# Shaping a minibinder against a histone methyltransferase

The starting design was an 84-residue minibinder set against histone-lysine N-methyltransferase 2C-like isoform X1, from Ecdysozoa.

Target sequence, possibly a single domain: MKQEWRNNVWLGRSQIQGLGLYAKKDIEKHTMIIEYTGLIIRNQIADRNERIYEQHNRGIYMFRLDDNRIIDATLQGGLARYINHSCDPNCFTDCVQIDRENKILIIASRKIQKGEELSYDYKFDVEDDQHKIPCLCGAANCRKWMN

Starting design: MPRAYRRRGNGEFDKIFAEIWANVIDDPEEVRKKLRNLSDADFREIAESALGIFLDVDDEDTKRAVRKLLKLVKEVERERIARQ

All structures and binding outcomes here came from prediction, and none was measured. Residues belong to the binder unless identified as the target's.

The binder's N-terminal loop ran along the target's strand from Met62 to Arg64. Helix 1 laid Phe17 and Trp21 against target Leu19. Helix 3 stretched from target Arg58 to a hydrophobic patch around target Leu79, and the following loop reached target Lys24.

## The N-terminal loop and the helices

Trial 1 changed arginine 3 to glutamine and isoleucine 53 to methionine. Arg3 had paired its backbone with target Arg64 and formed a salt bridge with target Asp125, while Ile53 packed against target Leu11, Leu79 and Tyr82. Predicted binding was reduced. Gln3 only grazed the surface and Met53 retained just Tyr82, so either loss could have been responsible.

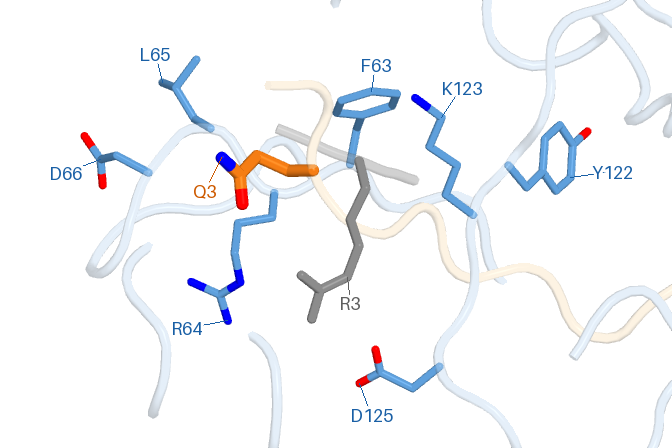
Arginine 3 to glutamine near target Phe63, Arg64 and Asp125, with the old side chain gray, the new orange and the target blue. Dashes in these pictures mark polar contacts in a single prediction; the description keeps to bonds found in a majority of the models.

Trial 2 combined phenylalanine 17 to tryptophan with alanine 41 to asparagine. Phe17 had rested on target Leu19, and Ala41 had skimmed target His56. Predicted binding was essentially unchanged, and the starting design stayed. Trp17 kept its packing and added a hydrogen bond to target Tyr82, perhaps offset by small losses elsewhere.

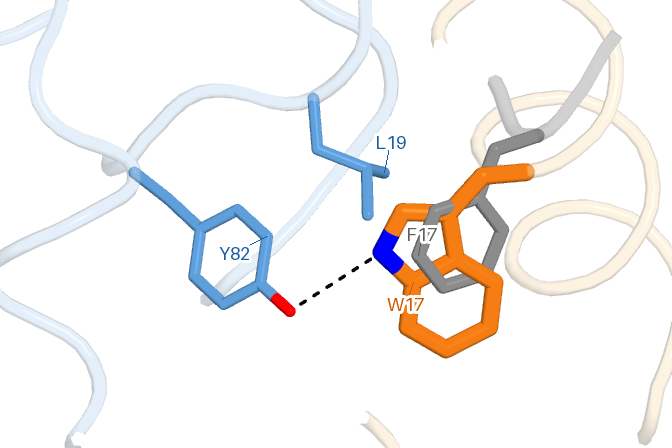
Phenylalanine 17 to tryptophan, with target Leu19 and Tyr82.

Trial 3 introduced glutamate 19 to alanine and alanine 41 to isoleucine, at positions that only brushed target Arg13 and His56, respectively. The predicted effect was strongly negative. Both contacts remained faint, offering no direct explanation, although Arg3 lost its salt bridge and Asp14 its hydrogen bond to target Gln17.

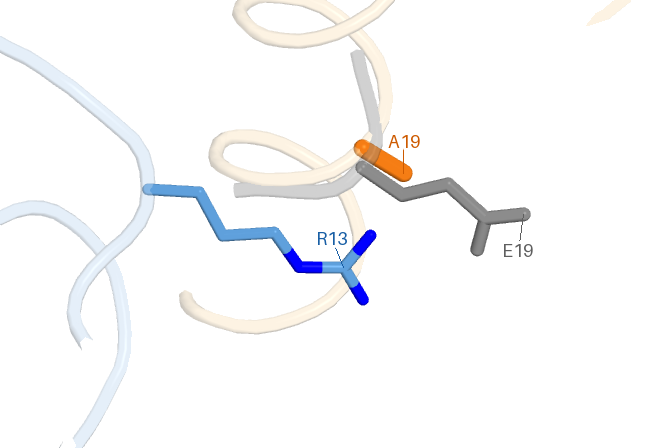
Glutamate 19 to alanine, with target Arg13.

In trial 4, the mutations were glutamate 45 to tyrosine and aspartate 56 to glutamate. Glu45 had bonded to target Arg58 and the Gly59 backbone, and Asp56 to target Arg6 and the Leu79 backbone. The pair was expected to reduce affinity. Both replacements made only packing contacts, suggesting that the lost salt bridges and hydrogen bonds mattered.

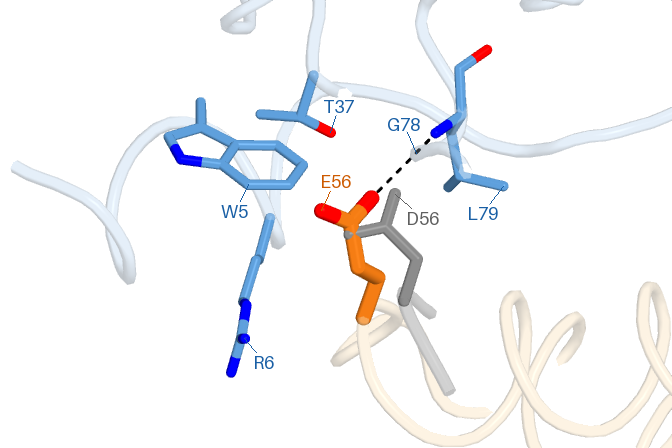
Aspartate 56 to glutamate, with target Arg6, Gly78 and Leu79.

Trial 5 paired serine 49 to threonine with aspartate 58 to asparagine. Ser49 had hydrogen-bonded to target Arg81, and Asp58 had leaned on target Arg6. The design was far inferior by the score. Asn58 stayed in contact but lacked the charge to complement arginine, and Thr49 lost the hydrogen bond; both may have contributed.

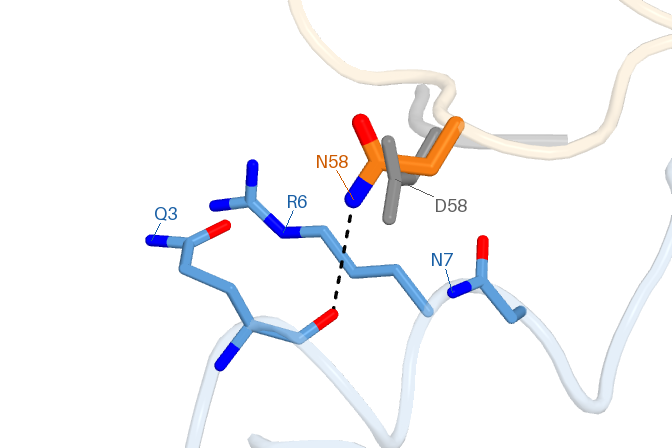
Aspartate 58 to asparagine, with target Gln3, Arg6 and Asn7.

## The loops and their neighbors

Trial 6 changed arginine 3 to leucine and aspartate 59 to glutamate. Arg3, despite its salt bridge, had sat near the like charge of target Arg64; Asp59 had paired with target Lys24. Predicted binding was improved, and this became the running best. Leu3 packed on target Phe63 and Lys123 and made backbone bonds with target Arg64 and Tyr122. The longer Glu59 kept its salt bridge while reaching target Asn7, Val9 and Trp10. Relieved repulsion and broader packing were both plausible causes.

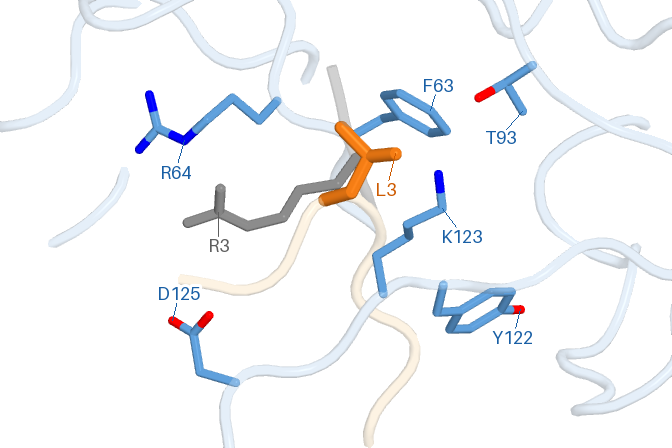
Arginine 3 to leucine, with target Phe63, Arg64, Tyr122 and Lys123.

Trial 7 tested glutamate 45 to alanine and glycine 52 to asparagine. Glu45 had gripped target Arg58 and Gly59, whereas Gly52 hardly met target Gly77. The predicted effect was negative. Asn52 bonded to the target's Leu75 backbone, but the binder shifted and Ala45 could only pack, again pointing to a role for the carboxylate.

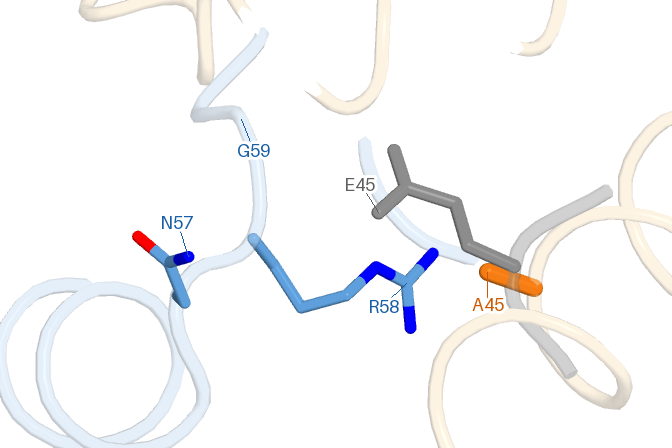
Glutamate 45 to alanine, with target Asn57, Arg58 and Gly59.

Trial 8 made arginine 6 to alanine and phenylalanine 17 to leucine. The binder's Arg6 had lain against target Tyr61 and Tyr122 and bonded to target Asn84; Phe17 had covered target Leu19. The result was inferior by the score. Ala6 made only glancing contacts, and Leu17 still met Leu19, though possibly less well than a ring.

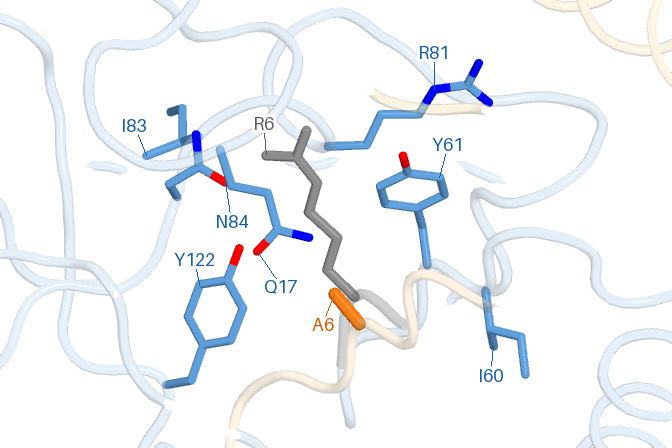
Arginine 6 to alanine, with target Tyr61, Asn84 and Tyr122.

Trial 9 joined glycine 52 to glutamine with glutamate 59 to arginine. Gly52 had offered little contact, while Glu59 held the salt bridge to target Lys24. These mutations were expected to reduce affinity. Gln52 found no firm partner, and Arg59 placed a positive charge beside the lysine, probably turning attraction into repulsion.

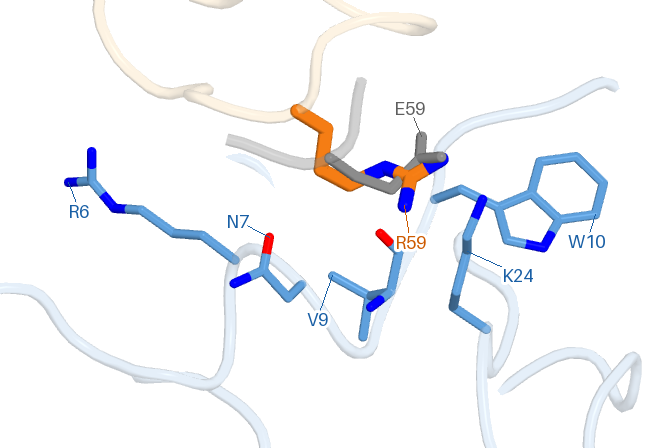
Glutamate 59 to arginine, with target Arg6, Val9 and Lys24.

Trial 10 brought together arginine 6 to serine and aspartate 56 to glutamate. Arg6 had contacted target Tyr61, Asn84 and Tyr122, and Asp56 target Gly78 and Leu79. Predicted binding was about the same, so the running best stood. In a shifted pose, Ser6 paired backbones with target Ile60 and Glu56 made a backbone bond with target Arg6, possibly compensating for lost contacts.

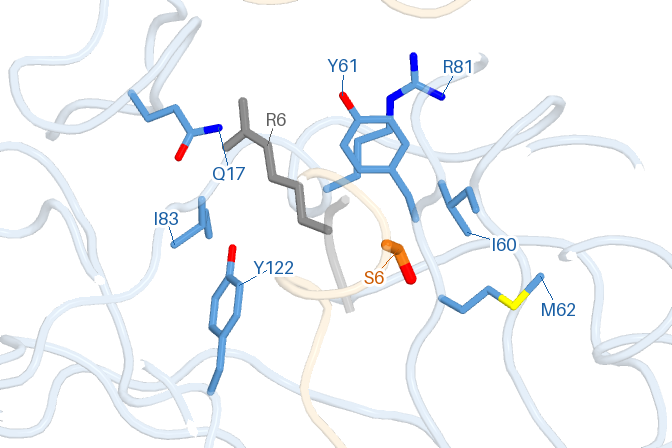
Arginine 6 to serine, with target Ile60, Tyr61 and Tyr122.

Trial 11 changed arginine 6 to lysine and tryptophan 21 to phenylalanine. Arg6 had the contacts just described; Trp21 had packed on target Leu11, Gly12 and Leu19 and bonded to the Leu11 backbone. Predicted binding was sharply reduced. Lys6 gained a salt bridge to target Glu50, but the pose moved and Leu3 lost its backbone bonds. Phe21, lacking the indole NH, could not bond to Leu11, a likely contributor.

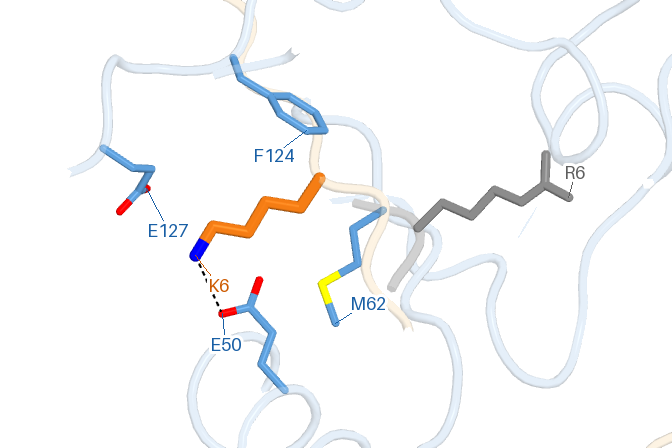
Arginine 6 to lysine, with target Glu50 and Phe124 and the old binder overlaid on the new pose.

## Along the helical faces

Trial 12 introduced glycine 11 to tyrosine and glycine 52 to methionine. The first glycine had no consistent target contact, and the second merely skirted target Gly77. The predicted effect was positive, and both mutations entered the running best. Tyr11 packed on target Gln17, and Met52 on target Gly77 and Arg81. Filling vacant space, and perhaps steadying the helices, apparently outweighed the loss of backbone bonds to target Tyr122.

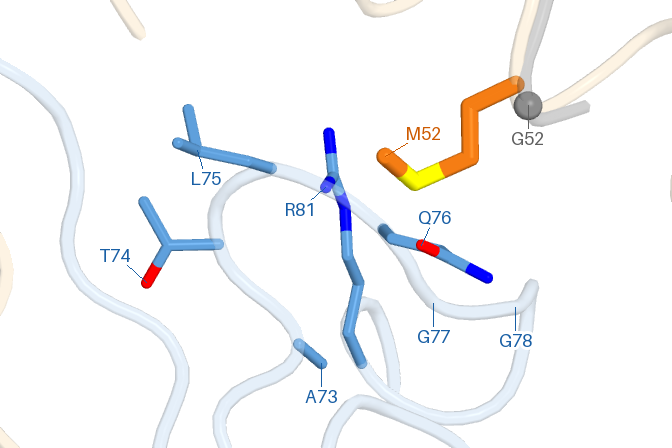
Glycine 52 to methionine, with target Gly77 and Arg81.

Trial 13 tested tyrosine 5 to phenylalanine and tyrosine 11 to glutamine. These rings had rested on target Phe124 and Gln17, respectively. The design was level by the score and was not adopted. Phe5 added packing on target Met62, while Gln11 nearly lost touch. This hinted that Met52 mattered more than Tyr11, unless the two new mutations had cancelled out.

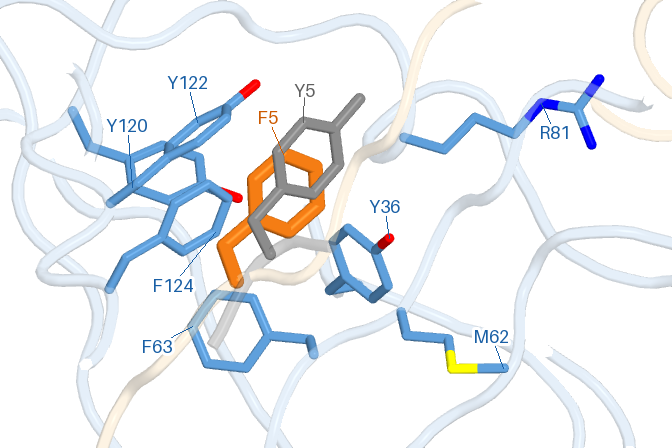
Tyrosine 5 to phenylalanine, with target Met62 and Phe124.

Trial 14 combined arginine 6 to leucine with serine 49 to threonine. Arg6 by then only grazed target Ile60, while Ser49 still bonded to target Arg81. Predicted binding was reduced. Leu6 gained contacts with target Met62 and Tyr122, but Thr49 again lost the hydrogen bond, suggesting that its extra methyl group fitted poorly.

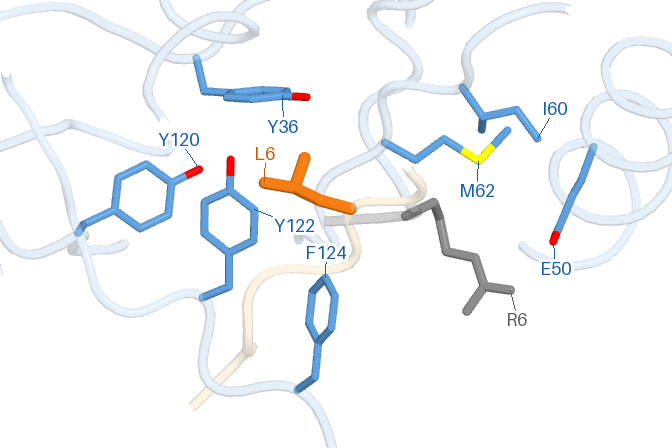
Arginine 6 to leucine, with target Ile60, Met62 and Tyr122.

Trial 15 made phenylalanine 17 to tyrosine and glutamate 48 to threonine. Phe17 had packed on target Leu19, and Glu48 had formed a salt bridge with target Arg58. The pair was expected to reduce affinity greatly. Tyr17 preserved its contact, but Thr48 lost the bridge, and Ser49 and Met52 released target Arg81. A loosened helix 3 was a plausible cause.

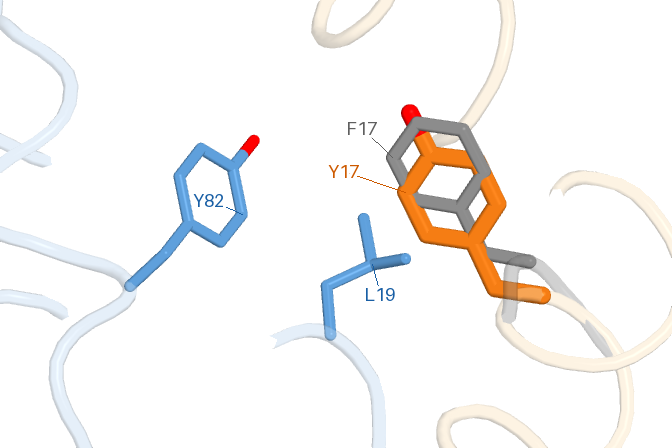
Phenylalanine 17 to tyrosine, with target Leu19 and Tyr82.

In trial 16, the mutations were glutamate 45 to histidine and isoleucine 53 to leucine. Glu45 had held target Arg58 and Gly59, and Ile53 had spanned target Leu11, Leu79 and Tyr82. The predicted effect was negative. His45 made no polar bonds, and Leu53, like methionine earlier, missed Leu79, suggesting that shape mattered alongside hydrophobicity.

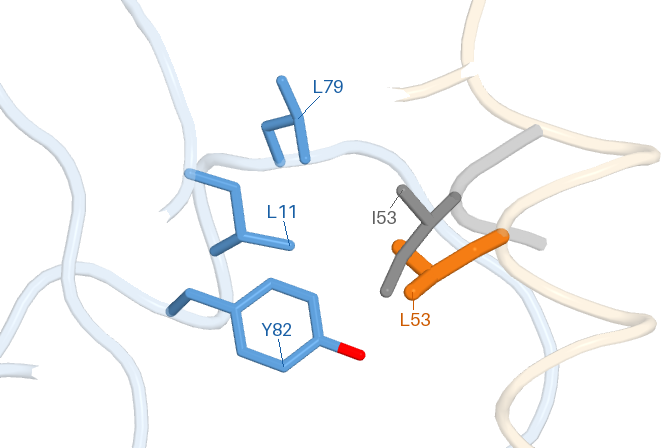
Isoleucine 53 to leucine, with target Leu11, Leu79 and Tyr82.

Trial 17 paired phenylalanine 17 to methionine with aspartate 56 to glycine. Phe17 had met target Leu19, and Asp56 had bonded to target Arg6 and Leu79. The design was inferior by the score. Met17 still packed, but Gly56 lost both bonds and may also have weakened the helix end.

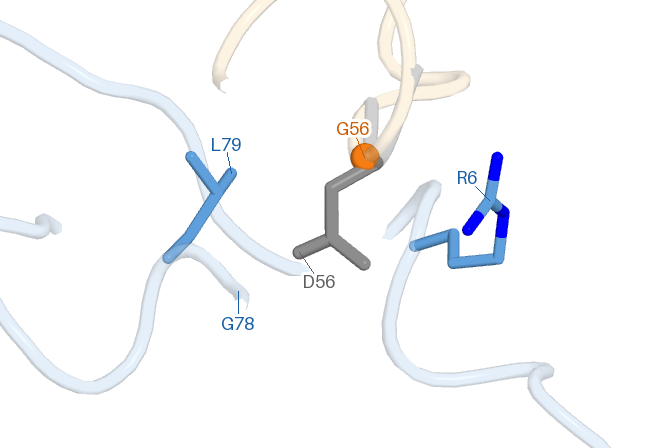
Aspartate 56 to glycine, with target Arg6, Gly78 and Leu79.

Trial 18 changed alanine 4 to glutamine and asparagine 10 to tyrosine. Ala4 had lightly touched the surface around target Met62, and Asn10 had brushed target Asn57. Predicted binding was essentially unchanged, and neither mutation was kept. Gln4 paired backbones with Met62, but Tyr10 found no steady partner and some packing elsewhere lapsed, perhaps cancelling the gain.

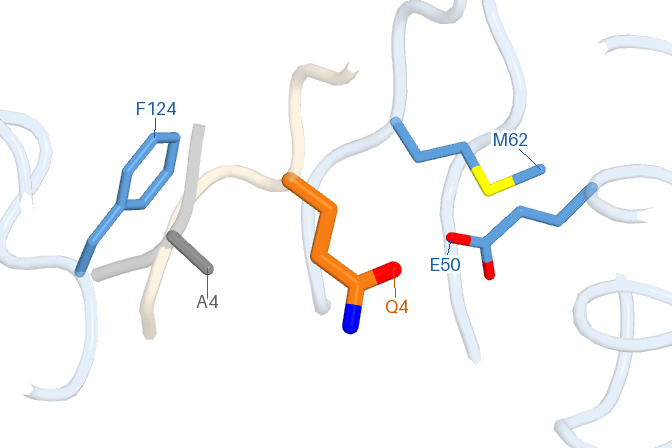
Alanine 4 to glutamine, with target Met62 and Phe124 and the old binder overlaid on the new pose.

## The whole interface

The best design overall came from trial 12 and carried Leu3, Tyr11, Met52 and Glu59. Its interface was modelled with confidence, and its predicted binding was greatly improved over the start.

Final design: MPLAYRRRGNYEFDKIFAEIWANVIDDPEEVRKKLRNLSDADFREIAESALMIFLDVDEEDTKRAVRKLLKLVKEVERERIARQ

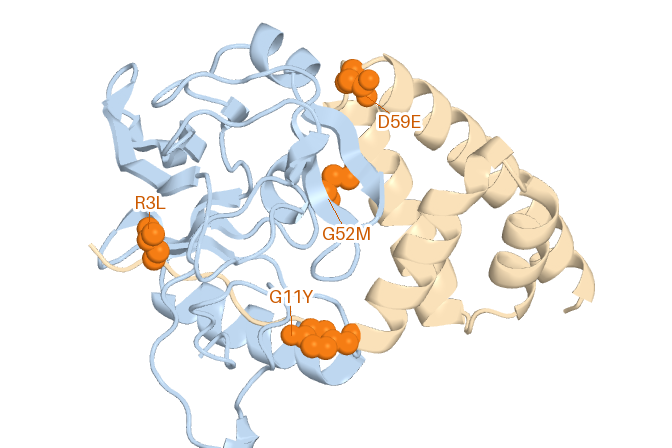
The final complex, with the target pale blue, the binder pale orange and the mutated side chains as orange spheres.

Because mutations came in pairs, individual preferences remained inferences. The predictions favored acidic residues facing the target's positive charges: Glu45 and Glu48 at Arg58, Asp56 at Arg6, and Glu59 at Lys24. They favored hydrophobic packing from Leu3 on target Phe63, Met52 on target Gly77 and Arg81, and Ile53 on target Leu11, Leu79 and Tyr82. Target Leu19 was best served by Phe17, or possibly tryptophan there, together with Trp21, which also bonded to the target's Leu11 backbone. The small Ser49 suited target Arg81.

The predictions disfavored removing those acidic groups, placing a positive charge near target Lys24, shrinking Trp21, branching position 49, reshaping Ile53, or putting asparagine or glutamine at position 52.